# Fitting an antibody to a mixed oily and charged surface on a DUF5678 protein

This site posed a problem of mixed chemistry. Its helices and strands placed leucine, phenylalanine and methionine close to lysine, arginine and glutamate, so a binder had to cover nonpolar surface while accommodating charges of both signs. The target was a DUF5678 domain-containing protein from unclassified Candidatus Altiarchaeales, possibly just one domain of it, and the binder was an antibody Fv.

Target sequence: MTEEFLYFKRHLSELEKRYGGEVIAISDKKVIAHGKDMNKVYEDARTIVGNKHIFVTEIPKEKELLIL

Starting design: VH: QVQLQESGPGLVKPSETLSLTCTVSGGSISIGLYWWTWIRQSPGKGLEWIGHINYLGNINYNPSLKSRLTISIDTSKTQFSLKLSSVTAADTAIYYCVRSDYRGISDIWGQGTMVTVSS VL: DIQMTQSPSSLSASVGDRVTITCQASQDIESFLNWYQQKPGKAPKLLIYDATNLQTGVPSRFSGSGSGTDFTFTISSLQPEDIATYFCQHRFTLLPAFGGGTKVEIK

Backbone model:
């Protein structure tokens, strides 16, 4: 959990540029699944890593970043 | 514009359950960008993070409170809730509901509600 | 657990003075530190996120600096409306912690 969250924070600019407007799932210090639907991204990630910790979050679009 | 409002009893007896609800208005609670967060503030401990929940029901709790703590979300009512069981005087505090973004930054706070634990 | 030590606990300054508040983390938290302002009777308000970034709508007299374990919050020219308690908070882990606060008063 902490390792996945640290990975996310350390790579935030890259992840925002690459995955803006999508949901990502992080495990093992990498993005293991992404897409538009959080439930599907979570299910896909769980299928890949089994019982490992998964950090799932939506990434805002470029225009939403300006509001934040 | 998004607003958060805490509601619940201001007085709770020792050993009973503290129960609070946060109503979110001016926006959707069903957004994966946000963690719906509880923070409390007391004279003895200052600001203390309690826990948070996202709209899928993923939860993280403060380990010191975890055994007594339940956070839940009701997306149809645009609300999220806090239950803290077996309260003591140490749980007397102002309780805030807070919107934290996907980065973990707490940008919108409710006005807070005072909860006193007393006989 | 990461502990945040904030100093001073209180200070008094004149309008126009430069005010400096420090926050020290018990371990390296990189730049994952926020600053909040809490006026009497109000909820905290985010001023600065990730050590140096000014939140939208926050006046430019507020600034932050530092990384690792040592962080500084500065008000370049204190105004009467800046009477408040200021808190640092780390977000390095999923258990964020706050500093004890610094109460700022006008002389």

All structures and outcomes here came from a structure prediction model, and real binding may differ. Numbering ran sequentially along each chain, without an antibody numbering scheme. Binder residues carry the label heavy or light. Each round was compared with the working design, the best one up to that point.

## Round 1: light E30D

For light E30D, the model expected binding to fall. Light E30, in CDR-L1, had formed a salt bridge with R10 on a target helix. Aspartate kept the charge on a side chain one carbon shorter, which may have cost it reach, but the variant could not be placed reliably enough to tell. The glutamate stayed.

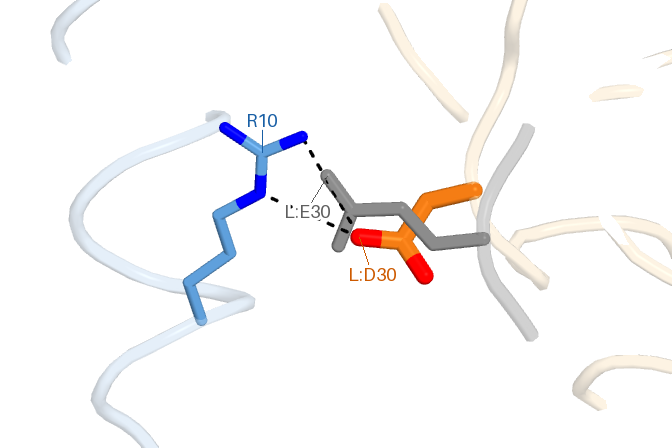
Light E30D is shown beside target R10, with the old side chain gray, the new one orange and the target's residues blue. Only one of the repeated predictions is pictured each time, with dashes for its possible hydrogen bonds; the discussion ignores those that don't recur across predictions.

## Round 2: heavy Y102E and R103K

For the variant with heavy Y102E and R103K, predicted affinity declined. In CDR-H3, heavy Y102 had rested against target F8, L12, P60 and L68 and hydrogen-bonded to target E16, while heavy R103 lay against target L12. The variant's position was uncertain. A glutamate would plausibly suit neither that oily patch nor the nearby acid, though the lysine could also have contributed. Neither replacement was kept.

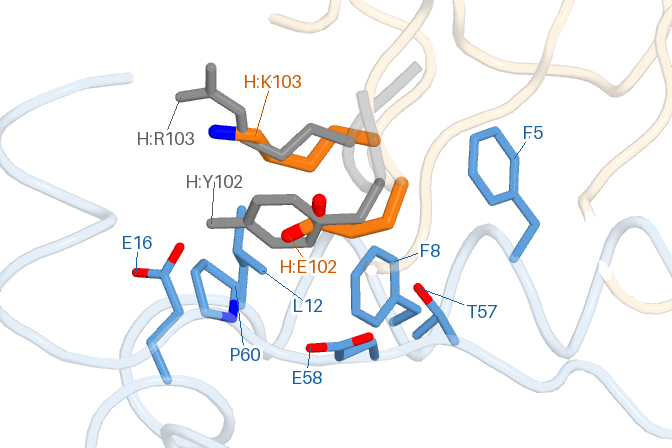
Heavy Y102E and R103K are laid onto the earlier design's pose, near target F8, L12, E16 and P60.

## Round 3: heavy L33I

The computed outcome of heavy L33I was no real change in binding. Heavy L33, in CDR-H1, had leaned on target strand residue E58 and loop residue P60. Isoleucine offered the same nonpolar bulk with an earlier branch, but its contacts could not be trusted. The working design kept leucine.

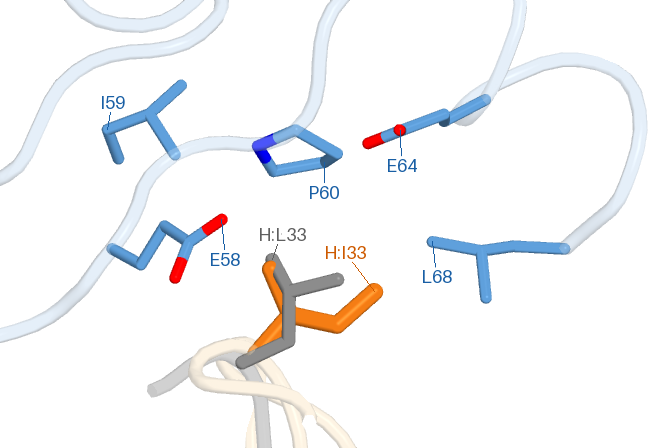
Heavy L33I is shown with target E58, I59 and P60.

## Round 4: light F32Y and T93W

For light F32Y with T93W, the model expected binding to drop. Light F32 had lain against target K9, and light T93, in CDR-L3, against target T2. Both replacements added bulk, the tryptophan considerably, and might have crowded the target helix. With no dependable complex, the cause remained open, and the pair was discarded.

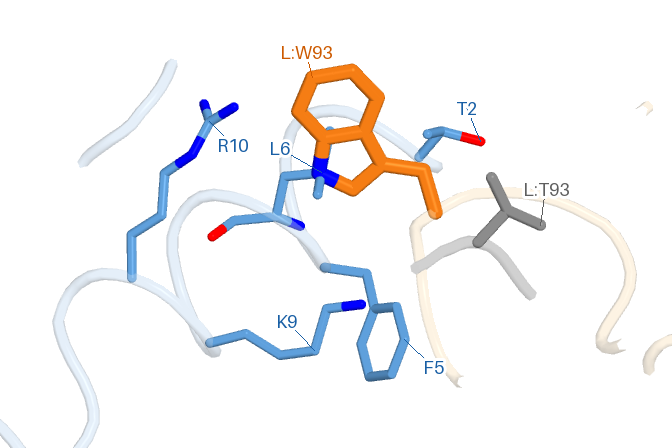
Light T93W is laid onto the earlier design's pose, near target T2, F5 and L6.

## Round 5: light E30T

For the light E30T variant, predicted affinity weakened. Threonine was short and neutral, so it could not reproduce the salt bridge to target R10. The binding arrangement was unresolved, but the result, like that for aspartate, suggested that glutamate's reach helped in this working design. It was retained.

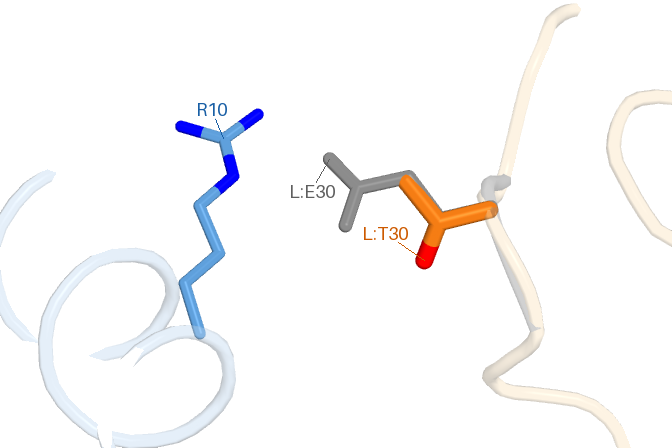
Light E30T is laid onto the earlier design's pose beside target R10.

## Round 6: light F32L

The modelled outcome of light F32L was a loss of binding. The CDR-L1 phenylalanine had offered a flat aromatic face to target K9, a good partner for a lysine's long carbon chain. Leucine may have covered it less well, although no reliable placement confirmed this. Phenylalanine remained.

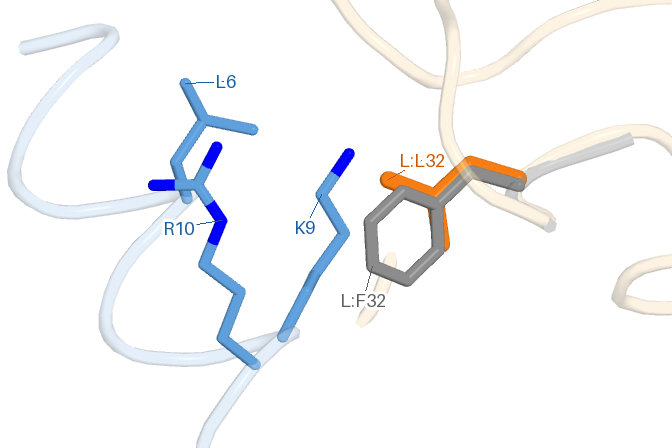
Light F32L is laid onto the earlier design's pose, near target L6, K9 and R10.

## Round 7: heavy L33G and light L94D

For heavy L33G with light L94D, the model expected binding to fall. Glycine removed the side chain that had met target E58 and P60. Aspartate put a charge where light L94, in CDR-L3, had covered target M1 and F5. Either loss of nonpolar surface could have mattered, and the uncertain complex did not separate them. Both leucines stayed.

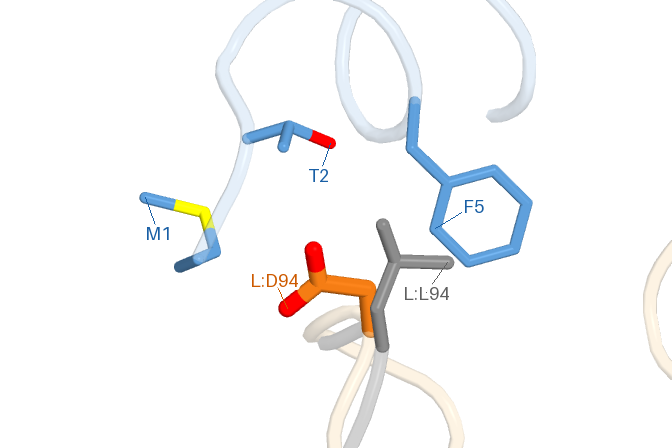
Light L94D is shown with target M1, T2 and F5.

## Round 8: heavy R103M

For the heavy R103M variant, computed affinity declined. Methionine could in principle have imitated the arginine's contact with target L12, so the result hinted that the polar tip mattered too. The variant did not dock convincingly enough to show how, and it was set aside.

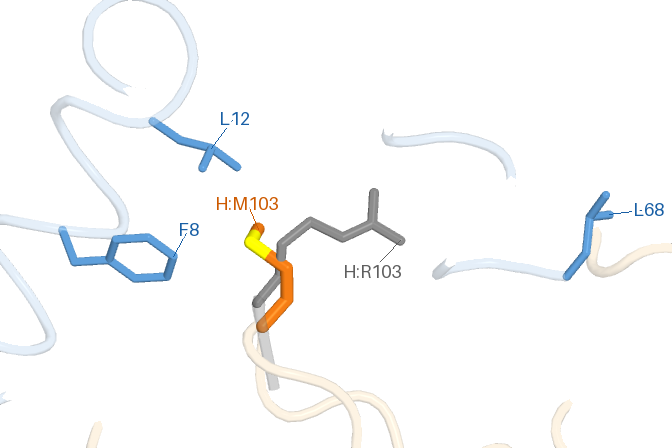
Heavy R103M is shown with target F8, L12 and L68.

## Round 9: light R91S

The predicted outcome of light R91S was a gain in binding. Light R91, in CDR-L3, had made a backbone hydrogen bond to target K9, but had also pressed against that lysine, bringing two positive charges together. Serine preserved the bond while shedding the bulk and charge, so relief of repulsion was a likely explanation. Heavy R103 gained its own backbone hydrogen bond to target K9, and heavy Y102 lost touch with target L68. This variant became the working design.

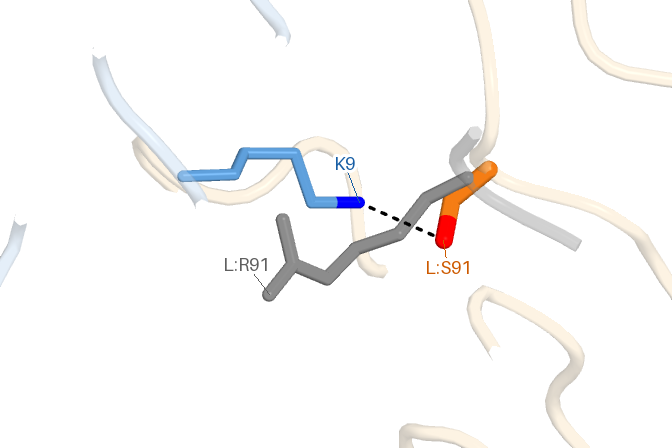
Light R91S is shown beside target K9.

## Round 10: heavy L33S and R103W

For heavy L33S with R103W, the model expected binding to weaken. Serine offered less surface than the leucine that had met target E58, and a rigid tryptophan replaced the arginine that had just gained a bond to target K9. No trustworthy structure emerged to apportion the loss. Neither replacement was carried forward.

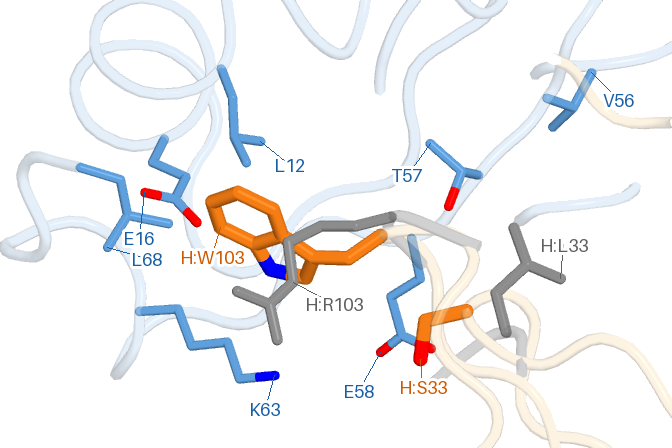
Heavy L33S and R103W are shown with target L12, E16, T57 and E58.

## Round 11: light Q55E and S91R

For the variant with light Q55E and S91R, predicted affinity declined. Light Q55, in CDR-L2, had only grazed target L68, while light S91 had held the backbone bond to target K9. Restoring arginine presumably restored the repulsion, consistent with round 9, but the placement was doubtful and the glutamate's effect unknown. The working design stood.

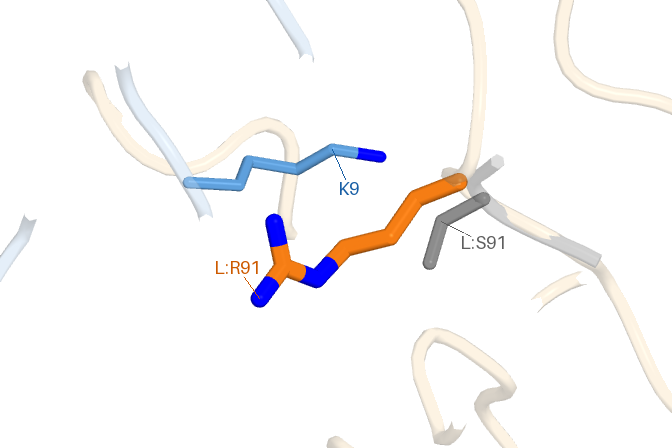
Light S91R is shown beside target K9.

## Round 12: light F92Y and T93S

The modelled outcome of light F92Y with T93S was essentially unchanged binding. In CDR-L3, tyrosine covered target L6 as phenylalanine had, and serine, like threonine, only brushed target T2 and F5. Heavy Y55 picked up contact with target M38. These conservative replacements left the local chemistry much as it was, and were not adopted.

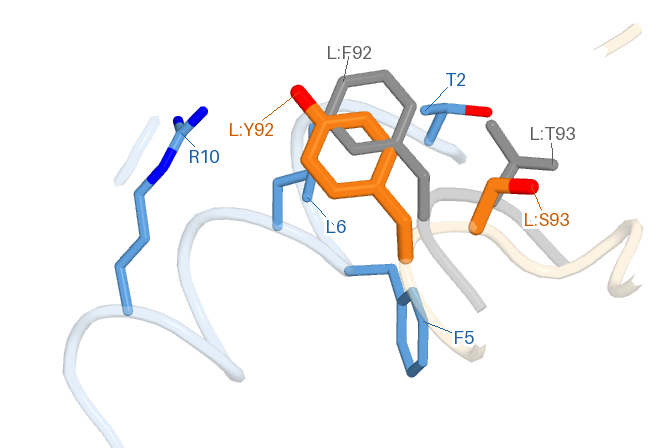
Light F92Y and T93S are shown with target T2, F5, L6 and R10.

## Round 13: heavy L33I and light E30D

For heavy L33I with light E30D, the model expected binding to rise sharply. Where the leucine had by now been meeting only target E58, isoleucine reached P60 as well. Next door, heavy G32 gained a backbone-to-backbone hydrogen bond with target E58, and heavy Y55 and N60 came against target M38 and M1, respectively. Light D30 gave up the salt bridge and scarcely reached target R10.

Isoleucine's branching may have seated CDR-H1 better along the target strand, but the pairing prevented assigning credit. Neither replacement had helped alone before light S91 was present, so their effects apparently depended on context. Both entered the working design.

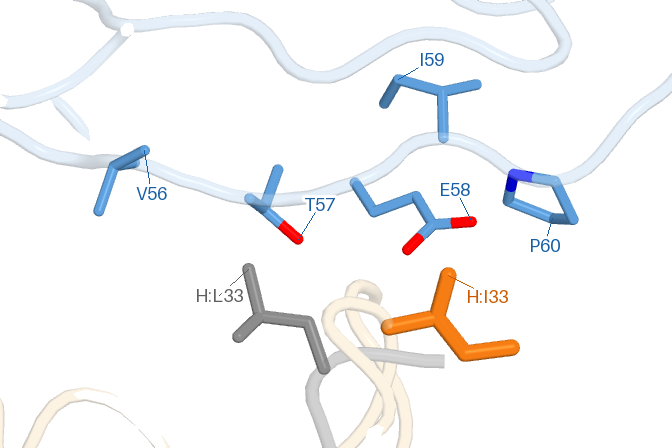
Heavy L33I is shown along target V56, T57, E58, I59 and P60.

## Round 14: light F92Y

For the light F92Y variant, predicted affinity held steady. Phenylalanine had touched target L6 and R10. Tyrosine kept the first contact and exchanged the second for a hydrogen bond to R10. That bond brought no evident benefit, perhaps because water could satisfy the same groups. Phenylalanine was kept.

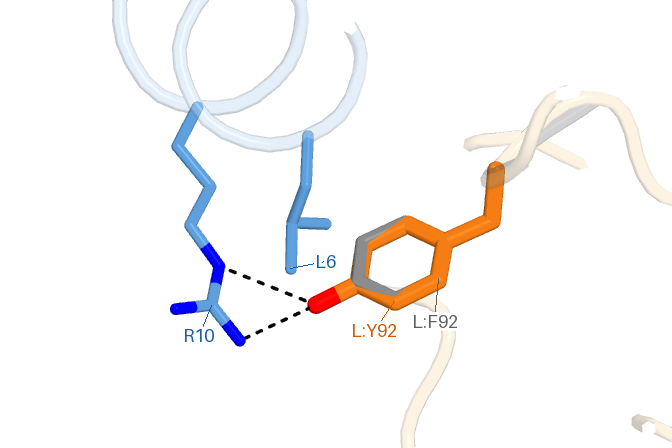
Light F92Y is shown with target L6 and R10.

## Round 15: heavy L56S and Y102M

The computed outcome of heavy L56S with Y102M was a loss of binding. In CDR-H2, serine still touched target M38 but traded leucine's packing against target N39 for a hydrogen bond. Methionine retained target F8, L12 and P60, yet lost L65 and all contact with E16, including tyrosine's hydrogen bond.

Elsewhere, light S91 added a hydrogen bond to target K9, while heavy N60 left target M1 and light F92 left target R10. The new bonds apparently did not repay these losses, though neither replacement could be blamed alone. Both were dropped.

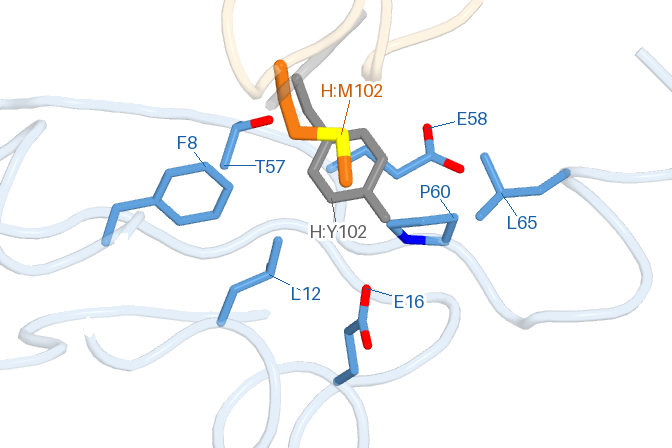
Heavy Y102M is shown among target F8, L12, E16, P60 and L65.

## Round 16: heavy Y55R

For heavy Y55R, the model expected binding to fall steeply. The CDR-H2 tyrosine had rested on target M38, whereas arginine formed a salt bridge with target E58 instead. Heavy G32 lost its backbone-to-backbone bond with that same glutamate, and heavy Y102 lost target L65. The new charge pair seemed to come at the expense of both nonpolar contact and strand pairing. Tyrosine stayed.

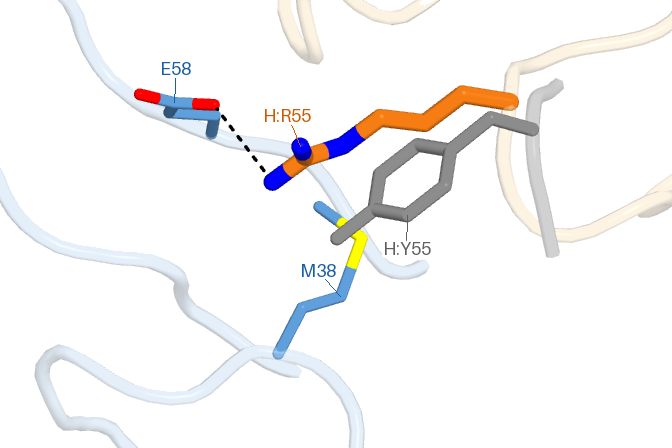
Heavy Y55R is shown with target M38 and E58.

## Round 17: heavy I59T and light D30E

For the variant with heavy I59T and light D30E, predicted affinity improved. Heavy position 59, in CDR-H2, had no lasting target contact with either side chain. The restored light E30 only skimmed target R10, as aspartate had, without recovering the salt bridge. The contacts therefore did not explain the gain. Both replacements were kept.

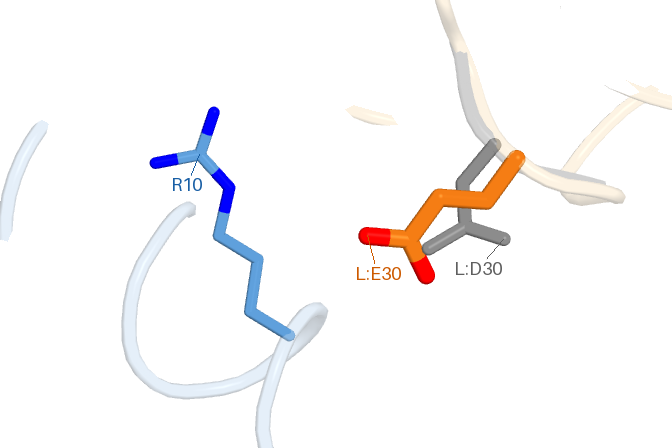
Light D30E is shown beside target R10.

## The final design and the target's preferences

Round 17 gave the best design overall, with a confidently modelled interface and far better predicted binding than the start. Its net replacements were heavy L33I, heavy I59T and light R91S.

Final design: VH: QVQLQESGPGLVKPSETLSLTCTVSGGSISIGIYWWTWIRQSPGKGLEWIGHINYLGNTNYNPSLKSRLTISIDTSKTQFSLKLSSVTAADTAIYYCVRSDYRGISDIWGQGTMVTVSS VL: DIQMTQSPSSLSASVGDRVTITCQASQDIESFLNWYQQKPGKAPKLLIYDATNLQTGVPSRFSGSGSGTDFTFTISSLQPEDIATYFCQHSFTLLPAFGGGTKVEIK

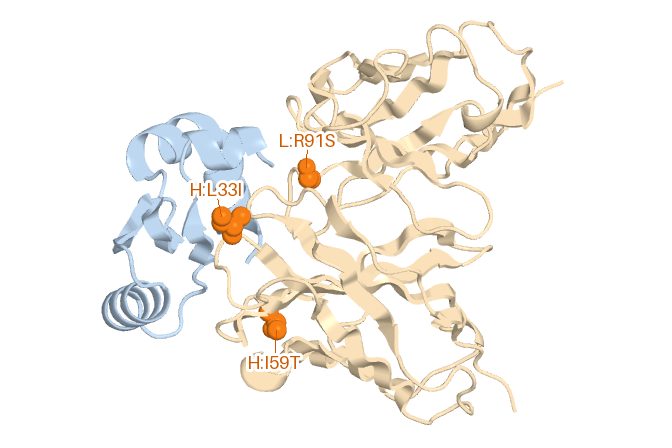
The whole final complex is shown with the target pale blue, the binder pale orange and the side chains that differ from the start as orange spheres.

Around target K9, the predictions favored a small neutral residue at light 91, phenylalanine at light 32 and arginine at heavy 103. Heavy Y102 made the broadest contact, spanning target F8, L12, T57, P60 and L65 and hydrogen-bonding to E16. A ring with a polar tip appeared to suit it, although this position was never changed alone.

Along the target strand, the favored arrangement had heavy G32 bonded to the backbone of E58, with nonpolar heavy I33 against E58 and P60, and heavy W35 against target F55. Heavy Y55 and L56 covered target M38. On the light chain, either phenylalanine or tyrosine at 92 suited target L6, and light L94 met target T2 and F5. Glutamate was the best-supported choice at light 30, though its salt bridge proved dispensable.

The predictions argued against a positive charge at light 91, arginine at heavy 55 and, less directly, shrinking or charging the nonpolar contact residues. They favored close nonpolar contact and intact backbone bonds over extra side-chain hydrogen bonds or salt bridges.